The target is a bacterial protein annotated as Phage-Barnase-EndoU-ColicinE5/D-RelE like nuclease 3 domain-containing protein.

Target sequence: MKMIYSIHHIPIRITDERLYHIISNHPELQNMDDEIEKTLTDPDLIQEGDFGELLAIRLYPKTPITENKYLVVVYKETKQDGFIITAYYTSMFSKRRKVIWKR

Starting nanobody, numbered sequentially along the chain: QVQLVESGGGSAQPGGSLRLSCAVSGSIYDAVAVGWFRQAPGKQRELVARIYVGFDDTNYADSVKGRFTISRDNGWNTVYLQSNSLKPEDSAVYYCNVGSIDGASGDSYKYWGQGTQVTVSS

The two are predicted to dock like this:
């Protein structure tokens, strides 16, 4: 199990089993562990999700898919700890979600 | 697509227990959380309990903490709500919910079951 500190200094857990689940659903994330970690620790912005989770978002000029994609890391954070739920690349993130933190 | 079918509702005496089940069919690979909501007549639907995909972290409404437990089987084929120490104010239609994020669009989707009635005698 790996721990990655969020911008709120909360330890966010990710297991190998969770990462394999994410890659099964999003094969483009194979070998993108460093980008997932960087997006959590150094996002461009964080949005509130619709189910009590957070979305850390960072733009990457080069990705396995195309140029200029956002990596979105979906995670739950409590006051003491958290965990990664899923992650995906997208060309556009929703503008309707509340931004709770921005670079 | 995800389909949800609730069961296990019924009548209980105060202090009694019911175990609600939500049969989940379809893919939950994009799922963020599975939850139980309830709606009493004349009231808005409220969150009761939620379990997050991955580490099985849970959230509970304050009104049910210590009395209700959300859980799931290993394959996410069924999500349960063990409802103990029931009170008349727990009477409601209980709904299972899956919240998902589509990884292509980033859009959120909510899937609902048909509901199951829980009635606790006053």
């Amino acid at each position: 199990m790996k721990m990655i500190y969020s911008i709120h200094h909360i330890p966010i857990r990710i297991t190998d089993e969770r990462l394999y689940h994410i890659i099964s659903n999003h094969p483009e994330l194979q070998n993108m562990d460093d980008e997932i970690e960087k997006t959590l620790t150094d996002p461009d912005l964080i949005q509130e999700g619709d189910f009590g989770e957070l979305l850390a978002i960072r733009l990457y000029p080069k990705t396995p898919i195309t140029e200029n994609k956002y990596l979105v890391v979906v995670y739950k954070e409590t006051k003491q700890d958290g965990f990664i739920i899923t992650a995906y690349y997208t060309s556009m993130f929703s503008k309707r979600r509340k931004v709770i933190w921005k670079r | 697509q995800v389909q949800l079918v609730e069961s296990g509702g019924g009548s209980a005496q105060p202090g009694g227990s019911l175990r609600l089940s939500c049969a989940v069919s379809g893919s939950i690979y994009d799922a963020v959380a599975v939850g139980w909501f309830r709606q009493a007549p004349g009231k808005q639907r409220e969150l009761v309990a939620r379990i997050y995909v991955g580490f099985d972290d849970t959230n509970y409404a304050d009104s049910v903490k210590g009395r209700f437990t959300i859980s799931r089987d290993n394959g996410w084929n069924t999500v349960y709500l063990q409802s103990n120490s029931l009170k008349p104010e727990d009477s409601a239609v209980y709904y299972c919910n899956v919240g998902s994020i589509d990884g292509a669009s980033g859009d959120s989707y909510k899937y609902w079951g048909q509901g199951t009635q829980v009635t606790v005698s006053s």

All structures and outcomes here are computed by structure prediction, and none has been measured in an experiment.

Trial 1 makes Y52→W/S108→K and ranks far lower. In the binder's CDR2, Y52 hydrogen-bonds to the backbone of target F51 and lies against F51, K76 and F83. In CDR3, S108 hydrogen-bonds to target D50 and R97. Tryptophan lacks the hydroxyl, and lysine would bring a positive charge near R97. Either could matter, but the variant has no reliable pose to inspect.

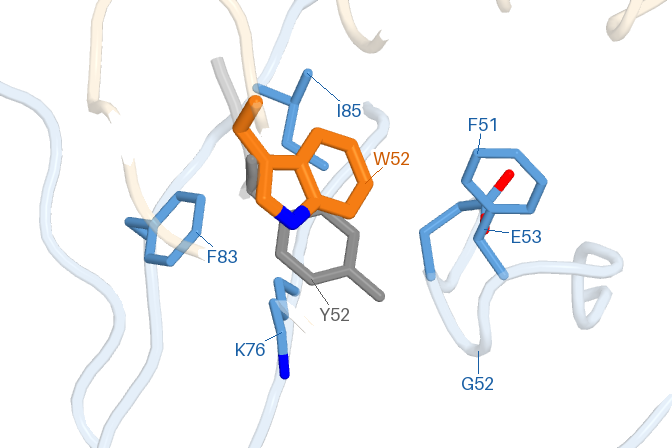
Y52→W near target F51, K76 and F83, with the old side chain gray, the new one orange and target residues blue. Each close-up shows one of several predicted models, with close polar atoms joined by dashes; the discussion ignores those that don't recur across predictions.

Trial 2, D30→S/G106→L, is predicted to be very harmful. Binder D30, in CDR1, only grazes target N25 and H26, while the backbone of CDR3's G106 hydrogen-bonds to target R97. Glycine allows backbone shapes that leucine resists, which may be why the model cannot place this variant with confidence.

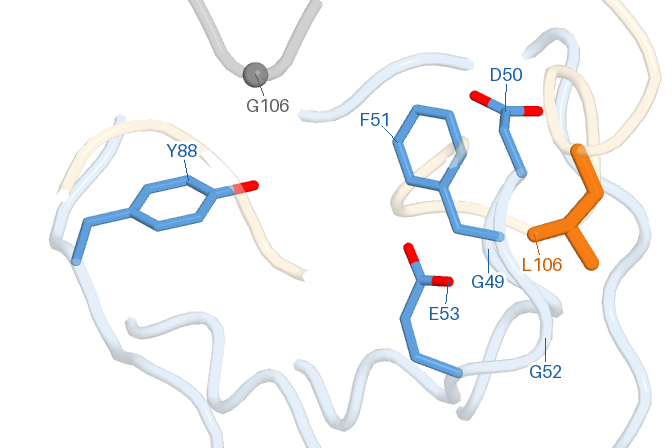
G106→L, laid onto the earlier pose, near target D50, F51 and Y88.

With V32→W/I101→Y in trial 3, the modelled interaction gets much weaker. Binder V32, in CDR1, rests on target F51, E53 and I85, and CDR3's I101 rests on the strand residues V74 and Y88. No dependable pose emerges, perhaps because large rings overfill spaces suited to aliphatic side chains.

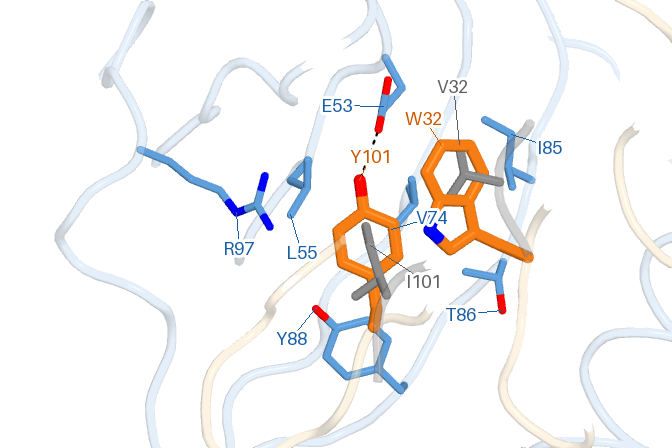
I101→Y and V32→W near target E53, V74, I85 and Y88.

Trial 4 introduces A33→L/F55→I and is predicted to bind far worse. Binder A33, in CDR1, has no consistent target contact, whereas CDR2's F55 covers target R13, I14, T15 and F83. A shorter, branched isoleucine may cover this surface poorly, or leucine may crowd the nanobody itself. The pose is too uncertain to tell.

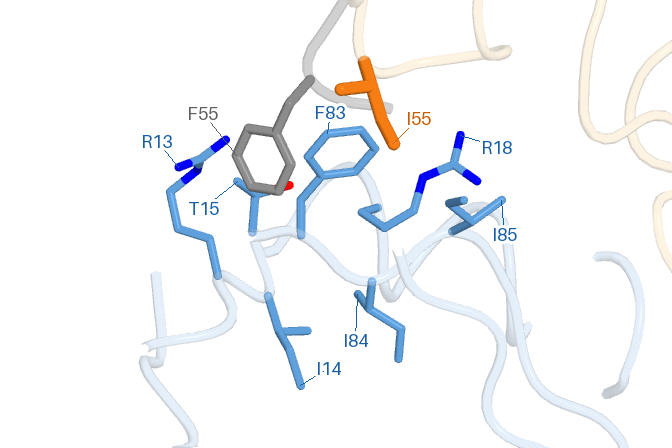
F55→I near target R13, I14, T15 and F83.

In trial 5, S105→W/G106→S ranks far lower, with no convincing pose. Binder S105 merely brushes target M92, so tryptophan adds bulk where there was little contact. The loss of G106 is shared with trial 2, suggesting that CDR3 needs glycine here, although neither trial isolates it.

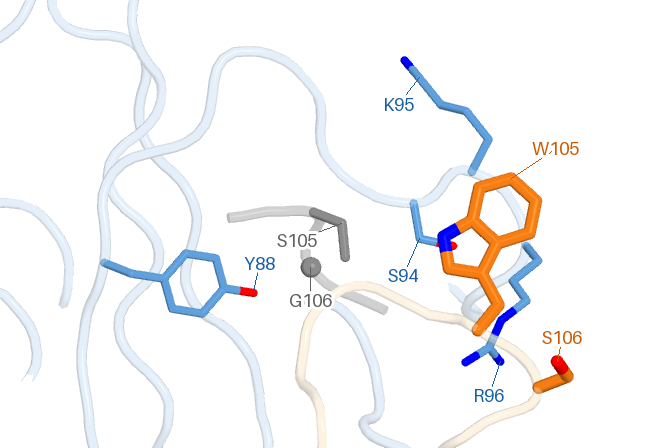
S105→W and G106→S, laid onto the earlier pose, near target Y88, S94 and R96.

Trial 6 makes G54→E alone, and the mutation is predicted to be very harmful. This CDR2 glycine sits at the fringe of target R18, so glutamate might seem a natural partner. Yet the variant cannot be placed reliably. The contacts do not explain this, though the loop may need glycine's flexibility.

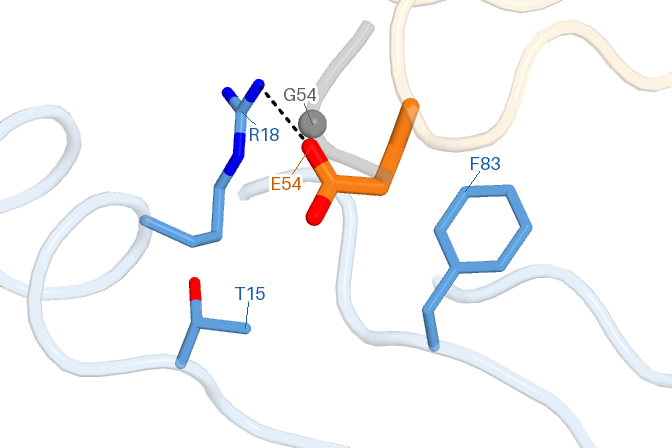
G54→E near target T15, R18 and F83.

Trial 7, A31→I/I101→L, is predicted to be harmless but brings no gain. Binder position 31, in CDR1, skims target I85 before and after. L101 keeps target V74 but leaves Y88. Binder D30 and G103 gain hydrogen bonds to target H26 and T90, while Y29 loses its bond to target N25. These changes may offset one another, and the starting design remains the best design so far.

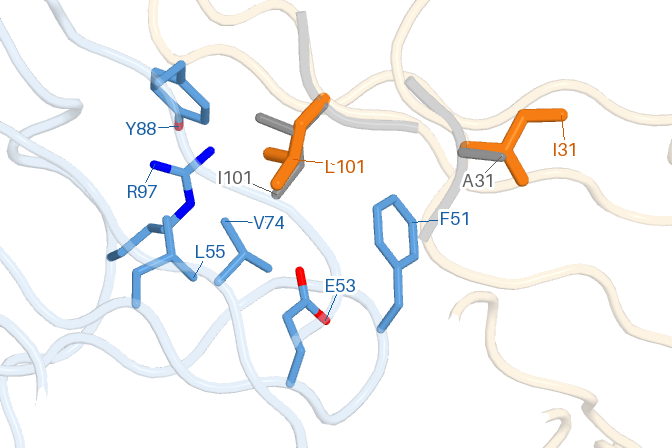
I101→L and A31→I near target F51, V74 and Y88.

The modelled interaction gets weaker with Y29→T/D57→S in trial 8. Binder Y29, in CDR1, lies against H21 and N25 of a target helix, with a backbone hydrogen bond to N25. Threonine only grazes target R18 and H21. In CDR2, S57 keeps the contact with target F83, but the pose shifts and binder K110 leaves target F51. The looser hold on the helix is a plausible cost.

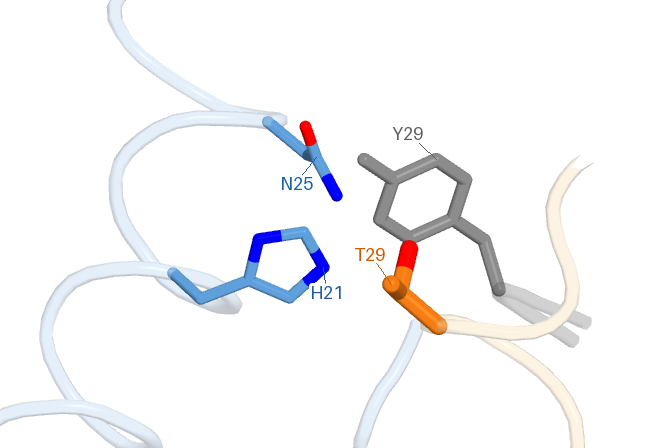
Y29→T near target H21 and N25.

Trial 9 combines Y29→D/G103→L and ranks lower. Binder D29 touches target N25 without the hydrogen bond, and L103 in CDR3 settles against target Y88. Elsewhere, binder F55 trades target R13 and T15 for R18, and S108 loses its bond to target R97. The new hydrophobic contact apparently does not repay these losses.

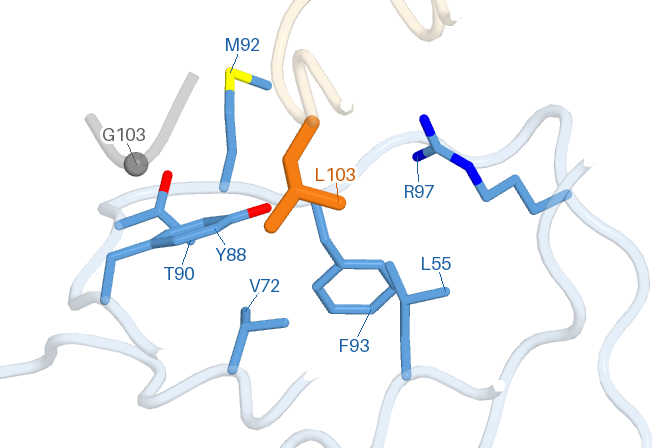
G103→L, with the old binder laid onto the new pose, near target Y88, T90 and M92.

Trial 10 tests D57→E and is predicted to bind far worse. Binder D57 lies against target F83. Glutamate keeps the charge and adds just one methylene, yet no trustworthy pose results. Length may matter here, though the contacts give no clear reason.

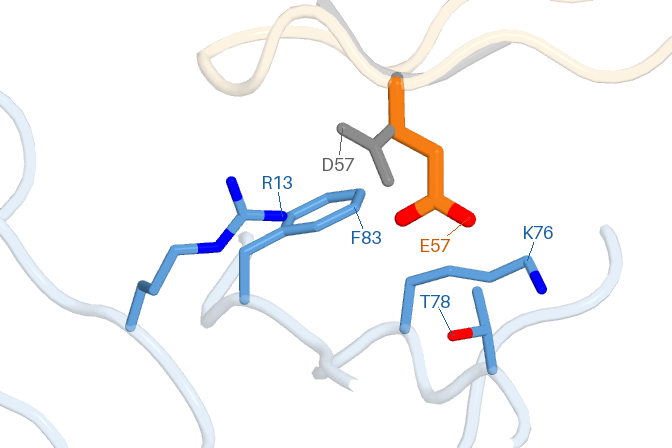
D57→E, laid onto the earlier pose, near target R13, K76 and F83.

For trial 11, Y29→F/R50→Y is predicted to be harmful. Binder F29 lies along target H21, S24 and N25 but lacks the backbone bond. In CDR2, Y50 contacts target F51 and hydrogen-bonds to its backbone, as arginine did. However, binder V32 loses target F51, and F55 again slides from target R13 and T15 to R18. Preserving local contacts does not guarantee that the neighbors keep theirs.

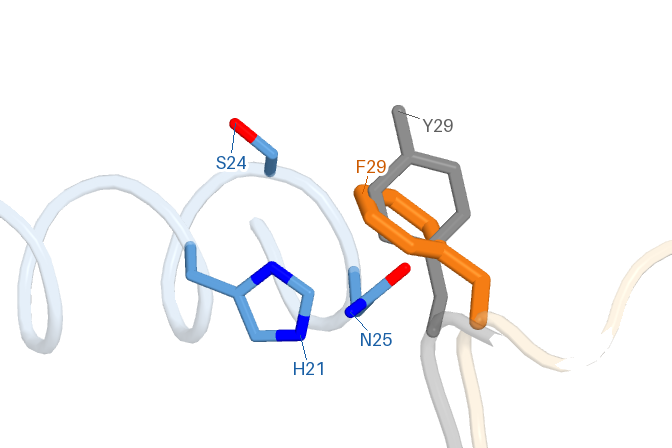
Y29→F near target H21, S24 and N25.

Trial 12, F55→T/G103→W, ranks lower. Binder W103 spreads across target H21, I22, N25, H26 and T86, with a backbone bond to H26, while T55 retains only target F83. The pose shifts, taking binder Y29 off target N25 and D57 off target F83. The large ring may gain its contacts by displacing the rest of the interface.

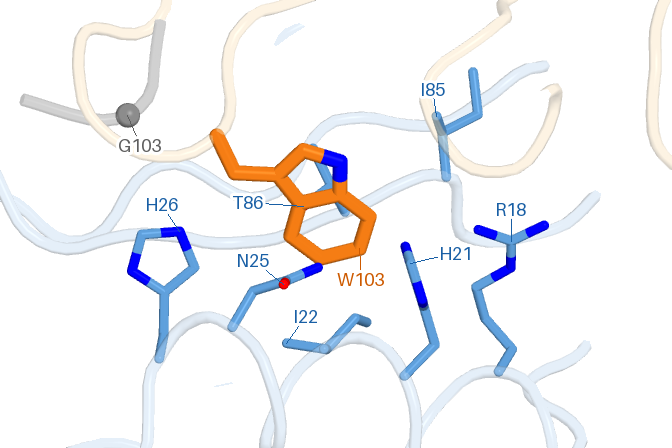
G103→W near target H21, I22, N25, H26 and T86.

Trial 13 makes D107→E, and the modelled interaction gets stronger. Binder D107, in CDR3, hardly reaches target R97, whereas E107 forms a salt bridge with R96 in the same target loop. The extra methylene probably brings the charge within range. This variant becomes the best design so far.

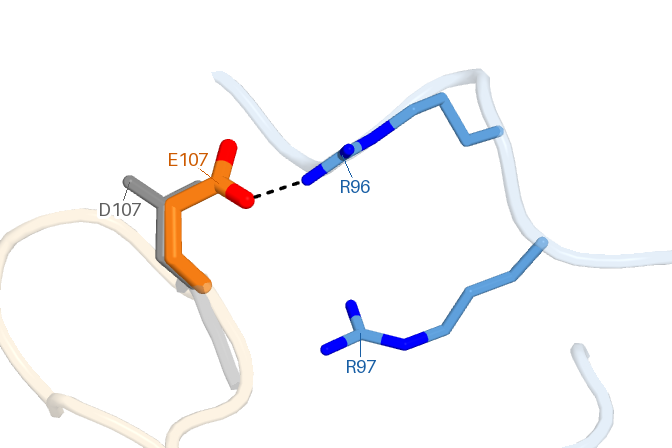
D107→E near target R96 and R97.

Built on that design, trial 14 adds F55→L/I101→D and ranks far lower. Binder L55 keeps target R18 and F83, the partners F55 has in this background. D101 abandons target V74 and Y88 to hydrogen-bond with H21, H26 and T86. The pose shifts, binder V32 leaves target F51 and E53, and G106 loses target R97. Replacing a hydrophobic anchor with a charge is the likelier cause.

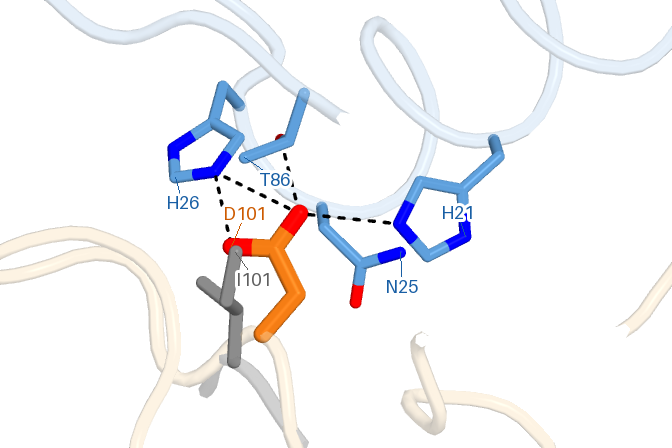
I101→D, with the old binder laid onto the new pose, near target H21, H26 and T86.

Trial 15, Y29→D/F55→M, is predicted to bind better. Binder Y29 had only a backbone bond to target H21 in this background, while D29 lies against both H21 and N25 and makes backbone bonds to each. Flexible M55 keeps target F83 and exchanges R18 for R13 and T15. Both mutations are carried forward. Since Y29→D was also in the lower-ranked trial 9, its companions seem to matter.

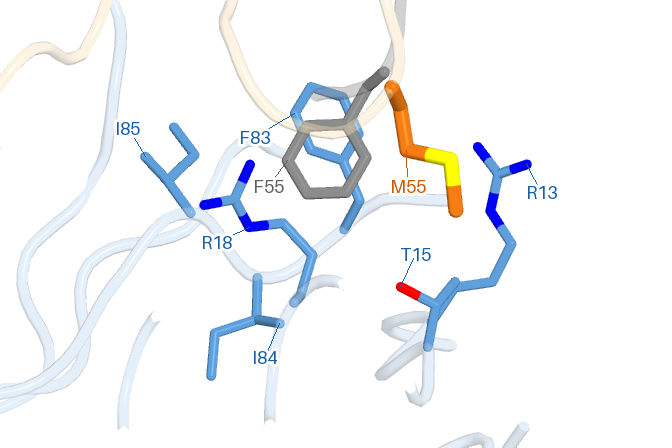
F55→M near target R13, T15 and F83.

Trial 16 makes the reversion D29→Y, which is predicted to be harmful. Binder Y29 touches target N25 but loses the backbone bonds to the helix, although V32 gains target I85. This isolates a benefit of aspartate in the present design, possibly because it lets the CDR1 backbone approach the helix more closely.

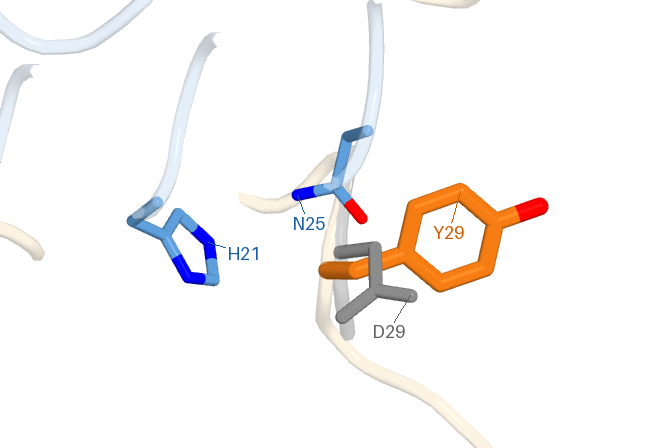
D29→Y near target H21 and N25.

With D29→N/G103→D, trial 17 ranks about the same. Binder N29 makes only glancing contact with target N25. D103 meets target H26 and Y88 and forms a backbone bond to T90. Binder D30 also gains hydrogen bonds to target H26 and T86, and E107 to target S94. These gains may balance the loss at position 29, and neither mutation is kept.

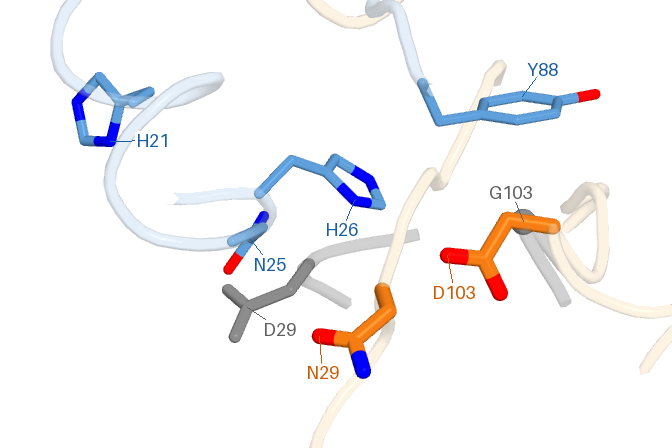
G103→D and D29→N near target H21, N25, H26 and Y88.

In trial 18, V32→I/K110→V is predicted to be helpful. Binder I32 keeps target F51 and E53 and also reaches I85. In CDR3, V110 contacts target F51 as lysine did, without the charge. Snugger hydrophobic packing is a reasonable explanation, though the credit cannot be divided. Both mutations join the best design so far.

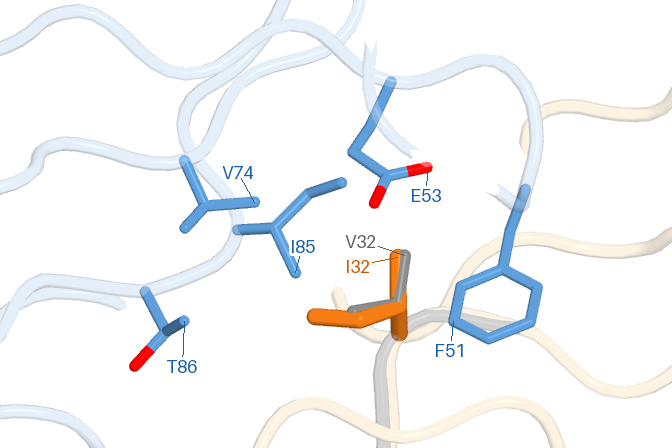
V32→I near target F51, E53 and I85.

Trial 19 makes Y52→W by itself, and the modelled interaction gets much weaker. Binder W52 touches more of the target, adding G52, E53 and I85, but loses the hydrogen bond to the F51 backbone. Binder D57 gains a salt bridge with target R13, while D29 no longer lies against target N25. Tyrosine's size and hydroxyl appear to matter more than extra surface, consistent with trial 1.

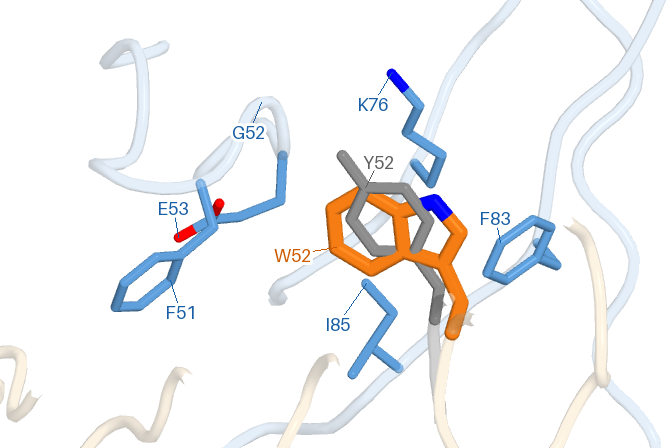
Y52→W near target F51, G52, E53, K76, F83 and I85.

The best design overall comes from trial 18 and carries Y29→D/V32→I/F55→M/D107→E/K110→V. It ranks far higher than the start, and its interface is predicted with confidence.

Final sequence: QVQLVESGGGSAQPGGSLRLSCAVSGSIDDAIAVGWFRQAPGKQRELVARIYVGMDDTNYADSVKGRFTISRDNGWNTVYLQSNSLKPEDSAVYYCNVGSIDGASGESYVYWGQGTQVTVSS

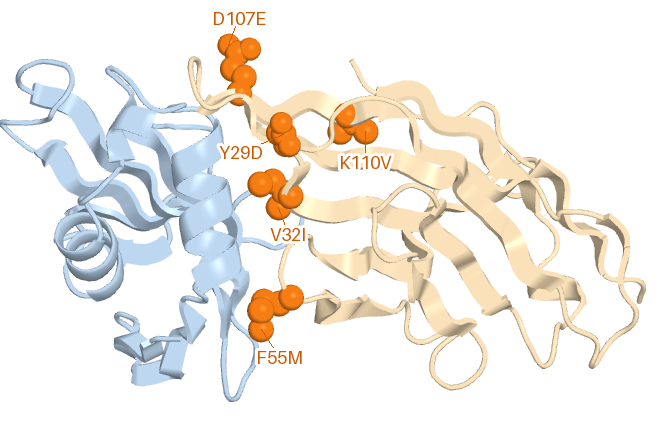
The whole final complex, with the target pale blue, the binder pale orange and the side chains that differ from the start as orange spheres.

The predictions favor a binder that surrounds target F51. Binder R50 and Y52 hydrogen-bond to its backbone, while I32, S108 and V110 lie against it. They also favor medium-sized aliphatic side chains at binder 32 and 101, facing target I85, V74 and Y88, and methionine with a short aspartate at 55 and 57, beside target F83.

Toward the edges, the preferred contacts are polar. Binder D29 holds target H21 and N25 through its backbone, S108 bonds to target D50 and R97, and the backbones of A104 and G106 bond to target T90 and R97. Glutamate is favored at 107, although its salt bridge to target R96 is not among the final model's main contacts.

The predictions argue against tryptophan at binder 52 and glutamate at 54 or 57. From paired mutations, and so less firmly, they also disfavor large rings at 32 or 101, a charge at 101, bulky hydrophobic residues at 103 and replacing G106. Added contacts tend to be favored only when the existing anchors stay in place.